The target was the bacterial transcription termination/antitermination protein NusG: MKRWYVVQVYAGYEEAVKTDLLKRIQETGTEEKFGEILVPSARLKHFFAVDESQDEQLFPGYMLIQMEADPQAIKLVTSNSRVLRFLGGKTPIPLSQKEIDRVISQMKGEVVLPTEKIDFVVGSEVEIKDGPFAGFVGLIDKVDTEDERLTVMVSIFGRMTPVELGFNQVKR

The starting design was a 70-residue minibinder: GEEEEESEAEEMVRRVFREQEEYLADLYEEVERGAGGDDEEAEEALKILKLAFLINRAMFRDAMRQLRRQ

Backbone model:
């Protein structure tokens, strides 16, 4: 499943990195793992024209890549010498389409800061508070921020069993 | 009980995030106000601004994670 990721690059090299990535994706035959690659400041400048001081880059040194976050795809991106890192480091942070609807709704009222930080980290313990596994403690194996789902490994009769849960079905 | 007290660095990061989000909101409203029904350029700009909101939030979360680990 492809999601949007934020990649930090050396400022001023965003378009060069994009061109190189597109070429390498074609050369390695990995097109199915990638979608759009965007340099957001350059595209905003296109729409808001003329006053160069107002059209300066919003996010110099950042670009957006729609991709599957498997190790091969991540390595293809990070192998470019001008790519510094994915936001989130070893665990790239995907952007959530569900979150954008909340932001738009908030814009009609007031702009507010997100008060919720990312609470769920792979390898952390959580207690299941709801469902057939309520009361069990397990280790987070996967976090799907976009769908707000967790895969929690729970020991059941001595076997580690994956259980899928929503963020609201666990407590830390 | 009161939330954990923020450092000066955390407060600065929060302020920068708020200022950027307000700026993006102003741009979004400007594009939406000026858009016609079949304006492909406006639709593309709104898509980019939606992604910019998400970038700003992702950057905020990453910065706060790094500050709290130090």
């Amino acid at each position: 499943m492809k999601r949007w990721y934020v990649v930090q690059v050396y400022a001023g090299y965003e378009e060069a990195v994009k061109t190189d990535l597109l070429k390498r994706i074609q050369e390695t035959g990995t097109e199915e793992k990638f979608g759009e690659i965007l340099v957001p400041s350059a595209r905003l400048k296109h729409f808001f024209a003329v006053d160069e001081s107002q059209d300066e880059q919003l996010f110099p040194g950042y670009m957006l890549i729609q991709m599957e976050a498997d190790p091969q795809a991540i390595k293809l991106v990070t192998s470019n010498s001008r790519v510094l890192r994915f936001l989130g480091g070893k665990t790239p942070i995907p952007l959530s389409q569900k979150e954008i609807d909340r932001v738009i709704s908030q814009m009609k009222g007031e702009v507010v800061l997100p008060t919720e930080k990312i609470d769920f980290v792979v390898g952390s313990e959580v207690e299941i508070k709801d469902g057939p596994f309520a009361g069990f403690v397990g280790l987070i194996d996967k976090v799907d921020t976009e769908d707000e789902r967790l895969t929690v490994m729970v020991s059941i009769f001595g076997r580690m069993t994956p259980v899928e849960l929503g963020f609201n079905q666990v407590k830390r | 009980g009161e939330e954990e007290e923020e450092s000066e660095a955390e407060e600065m990061v929060r302020r920068v995030f708020r200022e950027q989000e307000e700026y993006l909101a102003d741009l979004y409203e400007e594009v939406e106000r000026g858009a016609g029904g079949d304006d492909e350029e406006a639709e593309e700009a709104l898509k980019i601004l939606k992604l910019a909101f998400l970038i700003n939030r992702a950057m905020f979360r990453d910065a706060m994670r790094q500050l709290r680990r130090q």

The site on NusG spanned helices, strands and loops. It offered aromatic side chains such as Phe47, Phe59 and Phe157, aliphatic ones such as Val6, Leu95 and Val103, and charged ones such as Arg85 and Glu99. All structures and effects on binding described here were computed, and none was measured in a laboratory.

## Step 1: R65A

R65A, in the binder's second helix, was predicted to be neutral. Neither version could be placed reliably on NusG, so there were no contacts to show what the arginine had been doing. The starting design remained the current lead.

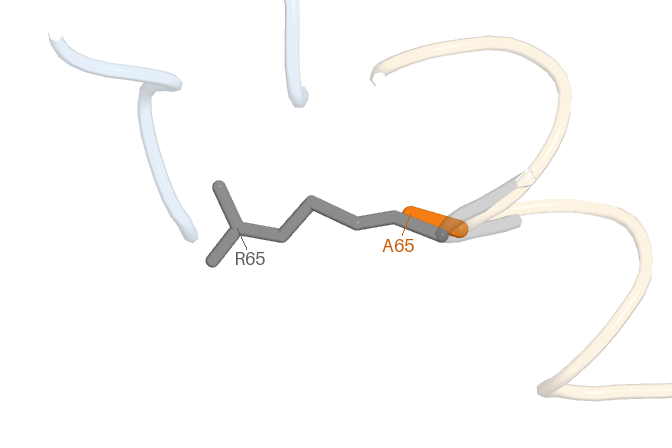
R65A, overlaid with the old side chain in gray and the new one in orange; target residues, otherwise blue, are too distant to appear. Each close-up shows one of several predicted models, with close polar atoms joined by dashes; the description keeps to bonds found in a majority of the models.

## Step 2: F17E, Q20L, A45F and L51M

Combining F17E and Q20L in the first helix with A45F and L51M in the second had a negative predicted effect. With no dependable binding arrangement before or after, contacts could not explain the decline. All four edits were dropped.

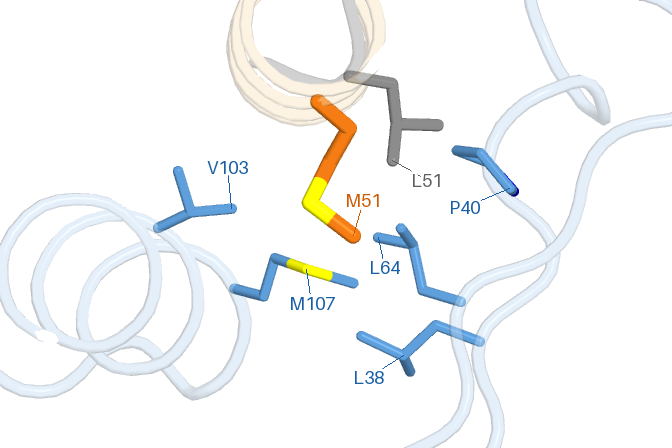
L51M in overlay, near target Leu38, Pro40, Leu64, Val103 and Met107.

## Step 3: E41V

E41V, in the second helix, left the prediction essentially unchanged. Exchanging a negative charge for a small hydrophobic group still gave the binder no settled position on NusG, and the glutamate stayed.

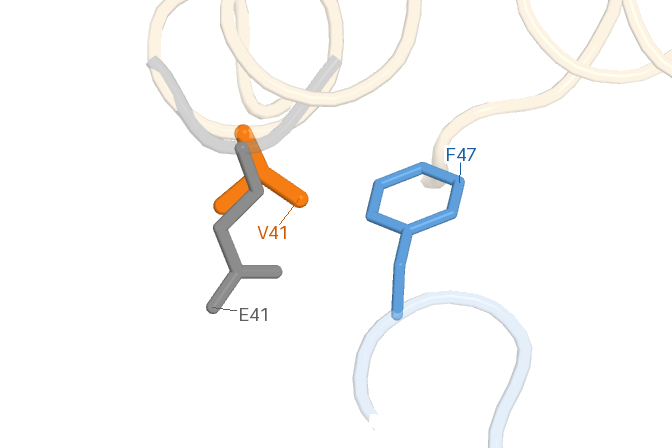
E41V in overlay, beside target Phe47.

## Step 4: G34K and R61L

With G34K in the first helix and R61L in the second, the modelled interface improved. The binder now took up a defined position, with its Leu61 against target Ile93 and Glu116, while its Lys34 made no consistent contact.

Leucine is a natural hydrophobic partner for isoleucine, and replacing a flexible glycine may have steadied the first helix. Either edit could have been responsible, and both entered the current lead.

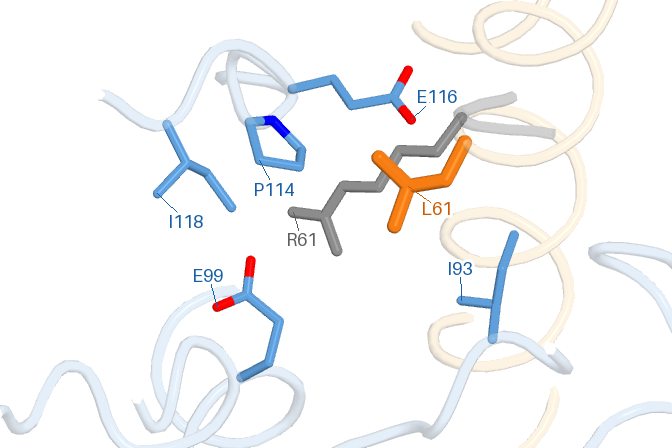
R61L, with target residues including Ile93, Glu99 and Glu116.

## Step 5: L24W, E41G, F53M and I55F

Together, L24W, E41G, F53M and I55F were predicted to be strongly deleterious. In the current lead, binder Leu24 reached from the first helix to target Leu58. On the second helix, Glu41 lay against target Phe47, Phe53 covered a patch around target Val103, and Ile55 nestled among target Val6, Pro40, Phe59, Tyr62 and Leu64.

The variant lost its defined placement and was discarded. Larger rings at positions 24 and 55 may have crowded the interface, though no single edit could be blamed.

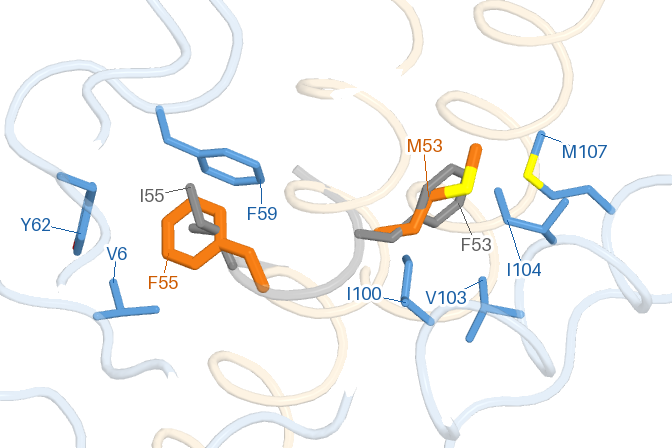
I55F and F53M laid onto the earlier pose, near target Val6, Phe59, Tyr62, Ile100 and Val103.

## Step 6: L54Y

L54Y was predicted to diminish binding. Binder Leu54, midway along the second helix, had rested on target Leu95 and Ile100, and with tyrosine there the binder had no reliable position. A longer, rigid ring tipped with a hydroxyl probably suited this aliphatic patch poorly. Leucine was retained.

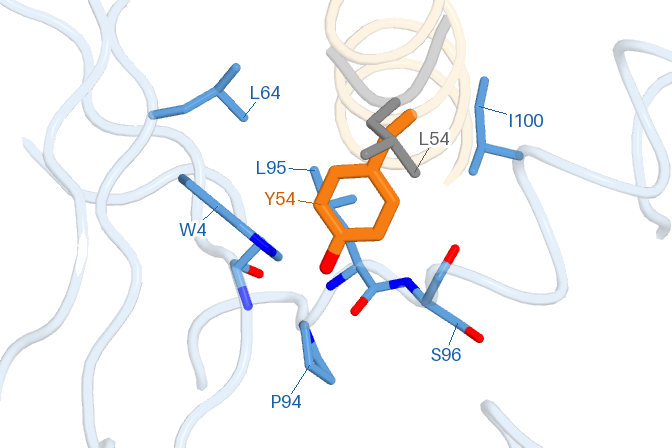
L54Y laid onto the earlier pose, near target Trp4, Leu64, Leu95 and Ile100.

## Step 7: F53R

The predicted effect of F53R was negative. The binder's phenylalanine had lain across target Ile100, Val103, Ile104 and Met107, whereas the arginine variant could not be placed with confidence. Burying a charge against such an oily surface was likely costly, and the edit was not kept.

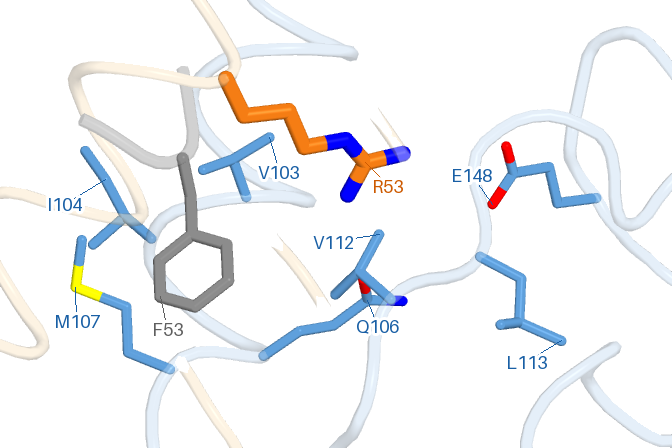
F53R, with target residues including Val103, Ile104, Gln106 and Met107.

## Step 8: K47L

K47L was predicted to boost binding greatly. The lysine, in the binder's second helix, had lacked a steady partner, but leucine settled against target Gln106 and Met107. An uncharged, branched side chain plausibly made a better neighbour for methionine.

The whole binder also shifted. Its Phe17 and Glu21 reached target Phe157, and its Tyr28 moved from target Ile104 to Gly131, while its Ala25 and Leu49 left target Met107 and Leu44, respectively. This variant became the current lead.

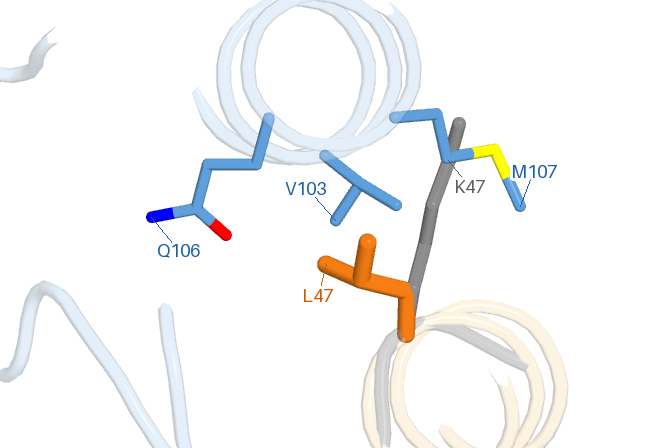
K47L in overlay, beside target Val103, Gln106 and Met107.

## Step 9: A52T, I55M, F60V and D62Y

After the second-helix edits A52T, I55M, F60V and D62Y, the modelled interface deteriorated sharply. Binder Thr52 and Met55 kept their predecessors' partners, but the smaller Val60 lost the contact with target Phe157. Binder Tyr62 still touched target Leu87, yet lacked the aspartate's salt bridge to target Arg85 and its hydrogen bond to the backbone of target Gly88.

Those losses offered a likely explanation, although the binder also shifted and the edits were not separated. The set was rejected.

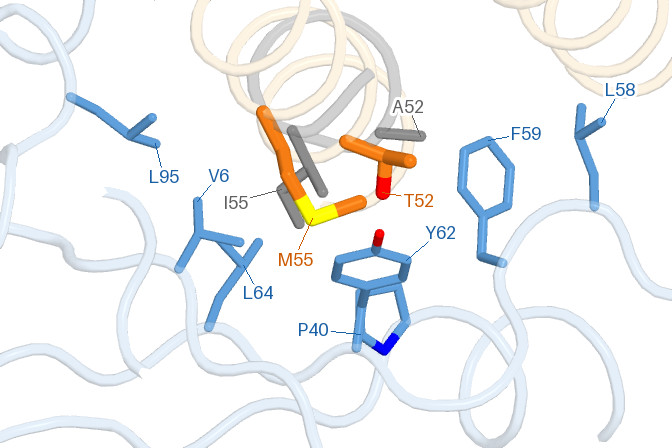
I55M and A52T, with target residues including Val6, Phe59, Tyr62 and Leu64.

## Step 10: L47V, L54Y, F60Y and L61Y

The combination of L47V, L54Y, F60Y and L61Y was predicted to be very harmful. Each edit altered a hydrophobic contact of the second helix: Leu47 with target Met107, Leu54 with target Leu95 and Ile100, Phe60 with target Phe157, and Leu61 with target Ile93. No dependable arrangement remained, perhaps because valine had less reach and the tyrosines added bulk and polarity. None was carried forward.

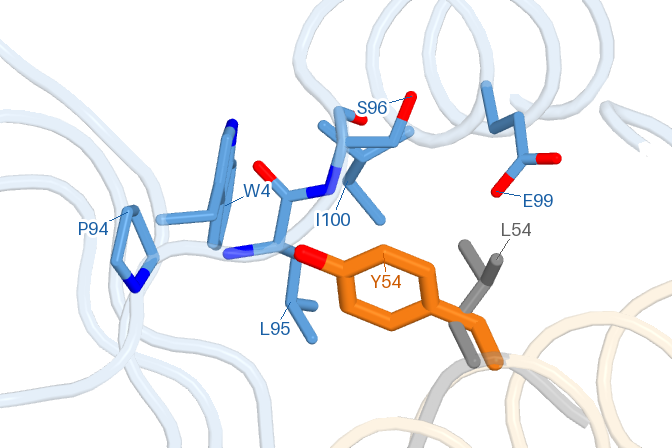
L54Y laid onto the earlier pose, near target Trp4, Leu95, Glu99 and Ile100.

## Step 11: V31L, L54Y, R57G and L61Y

V31L, L54Y, R57G and L61Y had a strongly negative predicted effect. Binder Leu31 still met target Phe47 and Phe48, but the binder moved, and its positions 54, 57 and 61 all lost steady contact. Removing binder Arg57 cost a salt bridge to target Glu99 and packing against target Phe136.

Glycine may also have loosened the second helix, and L54Y had already fared poorly alone. The current lead stood.

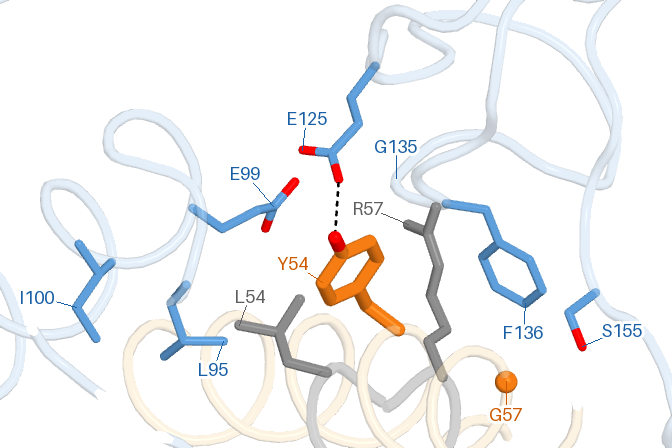
L54Y and R57G, with target residues including Leu95, Glu99, Ile100 and Phe136.

## Step 12: R57P and D62E

Pairing R57P with D62E was predicted to diminish binding severely. Binder Arg57 and Asp62 had formed salt bridges to target Glu99 and Arg85, respectively, and the variant had no trustworthy placement. Proline removes the charge and tends to break a helix, making it the likelier culprit, though glutamate's extra length could also have mattered. Both edits were dropped.

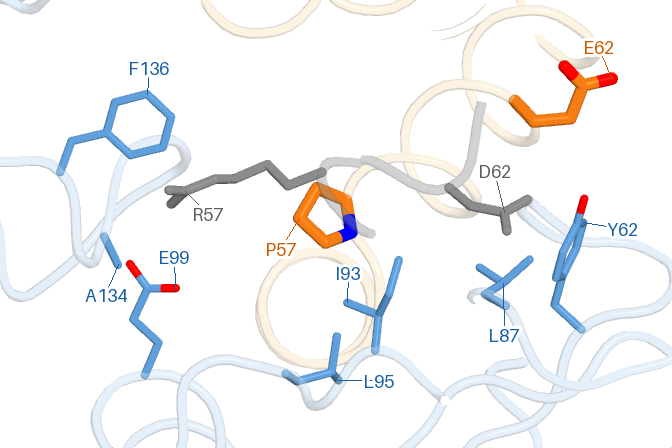
R57P and D62E laid onto the earlier pose, near target Leu87, Ile93, Glu99 and Phe136.

## Step 13: A58G

A58G was predicted to be highly deleterious. Binder Ala58 had only grazed target Val6, Leu87, Ile93 and Leu95, and glycine still brushed all but Val6. So small a contact change hardly explained the size of the effect. Glycine may have destabilized the second helix or left a cavity where the methyl group had been. Alanine stayed.

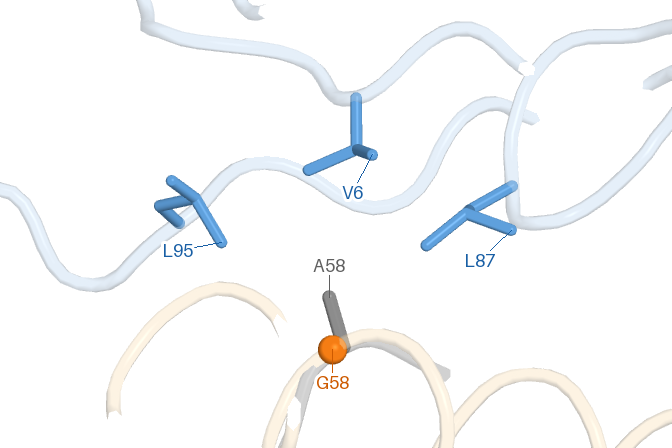
A58G, beside target Val6, Leu87 and Leu95.

## Step 14: Y23R, E43R, A45T and I48N

Together, Y23R, E43R, A45T and I48N were predicted to be beneficial. Position 23, in the first helix, had no steady partner before or after. In the second helix, binder Arg43 gained a hydrogen bond to the backbone of target Gln106, and binder Thr45 sat against target Phe47, which alanine had only skimmed. Binder Ile48 had leaned on target Ser41 and Ala42, and its replacement hydrogen-bonded to the backbone of that serine.

Polar side chains may thus have satisfied exposed backbone groups, though the credit could not be divided. All four edits joined the current lead.

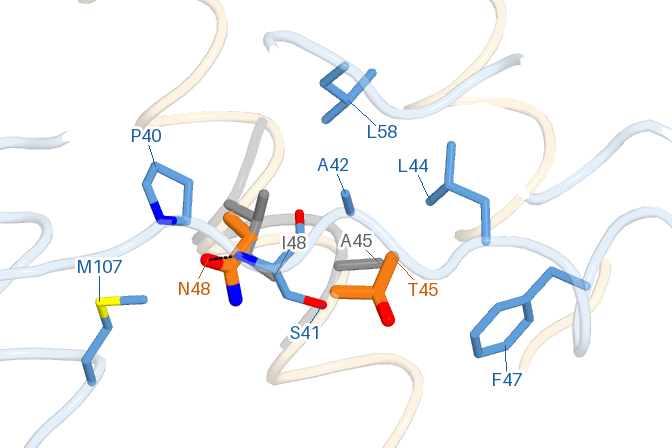
I48N and A45T, with target residues including Ser41, Ala42, Leu44 and Phe47.

## Step 15: E40R and A52F

With E40R and A52F, both in the second helix, the modelled interface improved. Binder position 40 made no lasting contact in either form. Binder Ala52 had touched target Leu58 and Phe59, and phenylalanine kept both while extending to target Pro40, Ser41 and Ala42. Binder Leu27 also picked up target Leu44 and Leu58.

The ring seemed to fill space that alanine had left open, although the charge reversal might have contributed too. Both edits were kept.

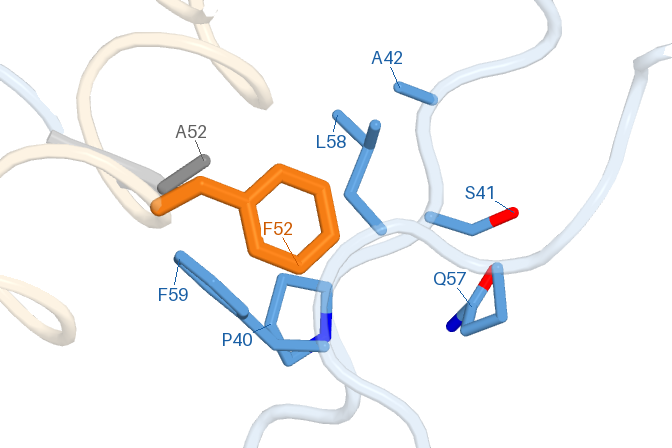
A52F, among target Pro40, Ser41, Ala42, Gln57, Leu58 and Phe59.

## Step 16: V31L

On its own, V31L in the first helix was predicted to be very harmful. Binder Val31 had rested on target Phe47, but leucine found no steady partner. Binder Ala25 also lost target Pro132, and binder Leu27 lost target Leu44 and Leu58, while a salt bridge appeared between binder Glu44 and target Arg43.

Leucine had kept its contacts in step 11, so its fit probably depended on the surrounding sequence and pose. Valine was retained.

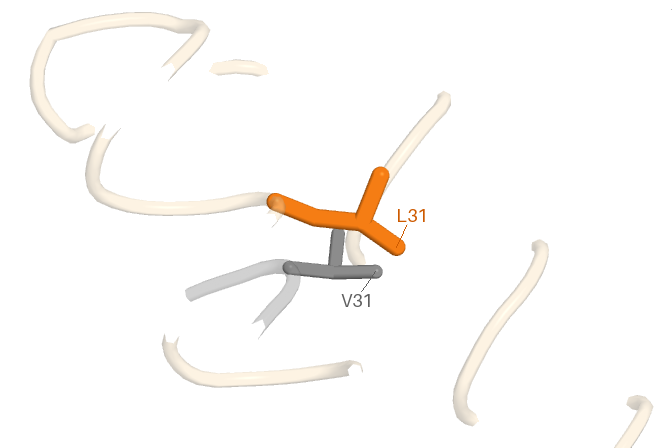
V31L in overlay, with no target residue near enough to be drawn.

## Step 17: E2G

E2G, in the loop at the binder's start, was predicted to be harmless but brought no gain. Neither residue engaged the target consistently. Binder Arg14, Phe17 and Glu21 lost their contacts with target Phe157, which suggested that these were not essential. The edit was not adopted.

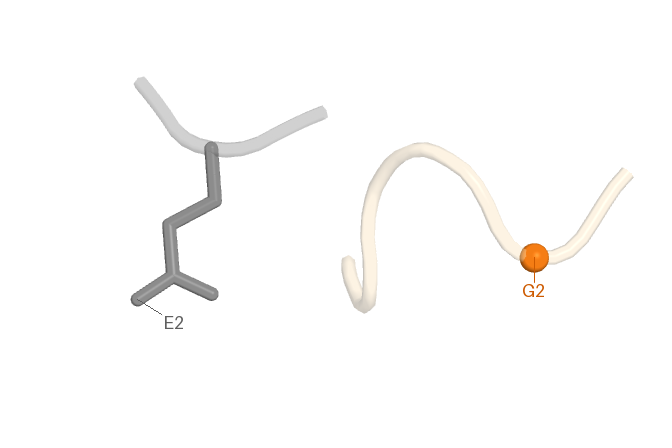
E2G in overlay, with no target residue close enough to appear.

## The resulting design

The best design came from step 15 and carried Y23R, G34K, E40R, E43R, A45T, K47L, I48N, A52F and R61L. It had a confidently modelled interface and was predicted to bind far better than the start.

Its sequence was: GEEEEESEAEEMVRRVFREQEERLADLYEEVERKAGGDDREARETLLNLKLFFLINRAMFLDAMRQLRRQ

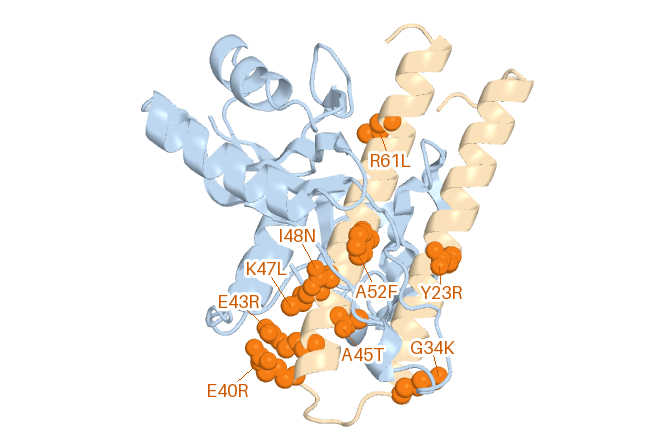
The whole complex, with NusG in pale blue, the binder in pale orange and side chains that differ from the start as orange spheres.

The predictions favored a hydrophobic face along the binder's second helix. Leu47 and Leu51 met target Met107, Leu54 met target Leu95 and Ile100, Ile55 met target Val6 and Leu64, and Leu61 met target Ile93. Aromatic rings sat at position 52 against target Leu58 and Phe59, at 53 against target Phe133 and Phe136, and at 60 against target Phe157. From the first helix, Val31 and Lys34 lay against target Phe47.

Around that core, the favored designs had matched polar partners: binder Arg57 for target Glu99, binder Asp62 for target Arg85, and binder Arg43 and Asn48 for the target's backbone. Evidence for these came only from grouped edits.

Single edits gave the clearest preferences: leucine at binder positions 47 and 54, phenylalanine at 53, alanine at 58 and valine at 31. The predictions argued against a charge at 53, extra bulk at 31 or 54, and glycine or proline in the middle of the second helix.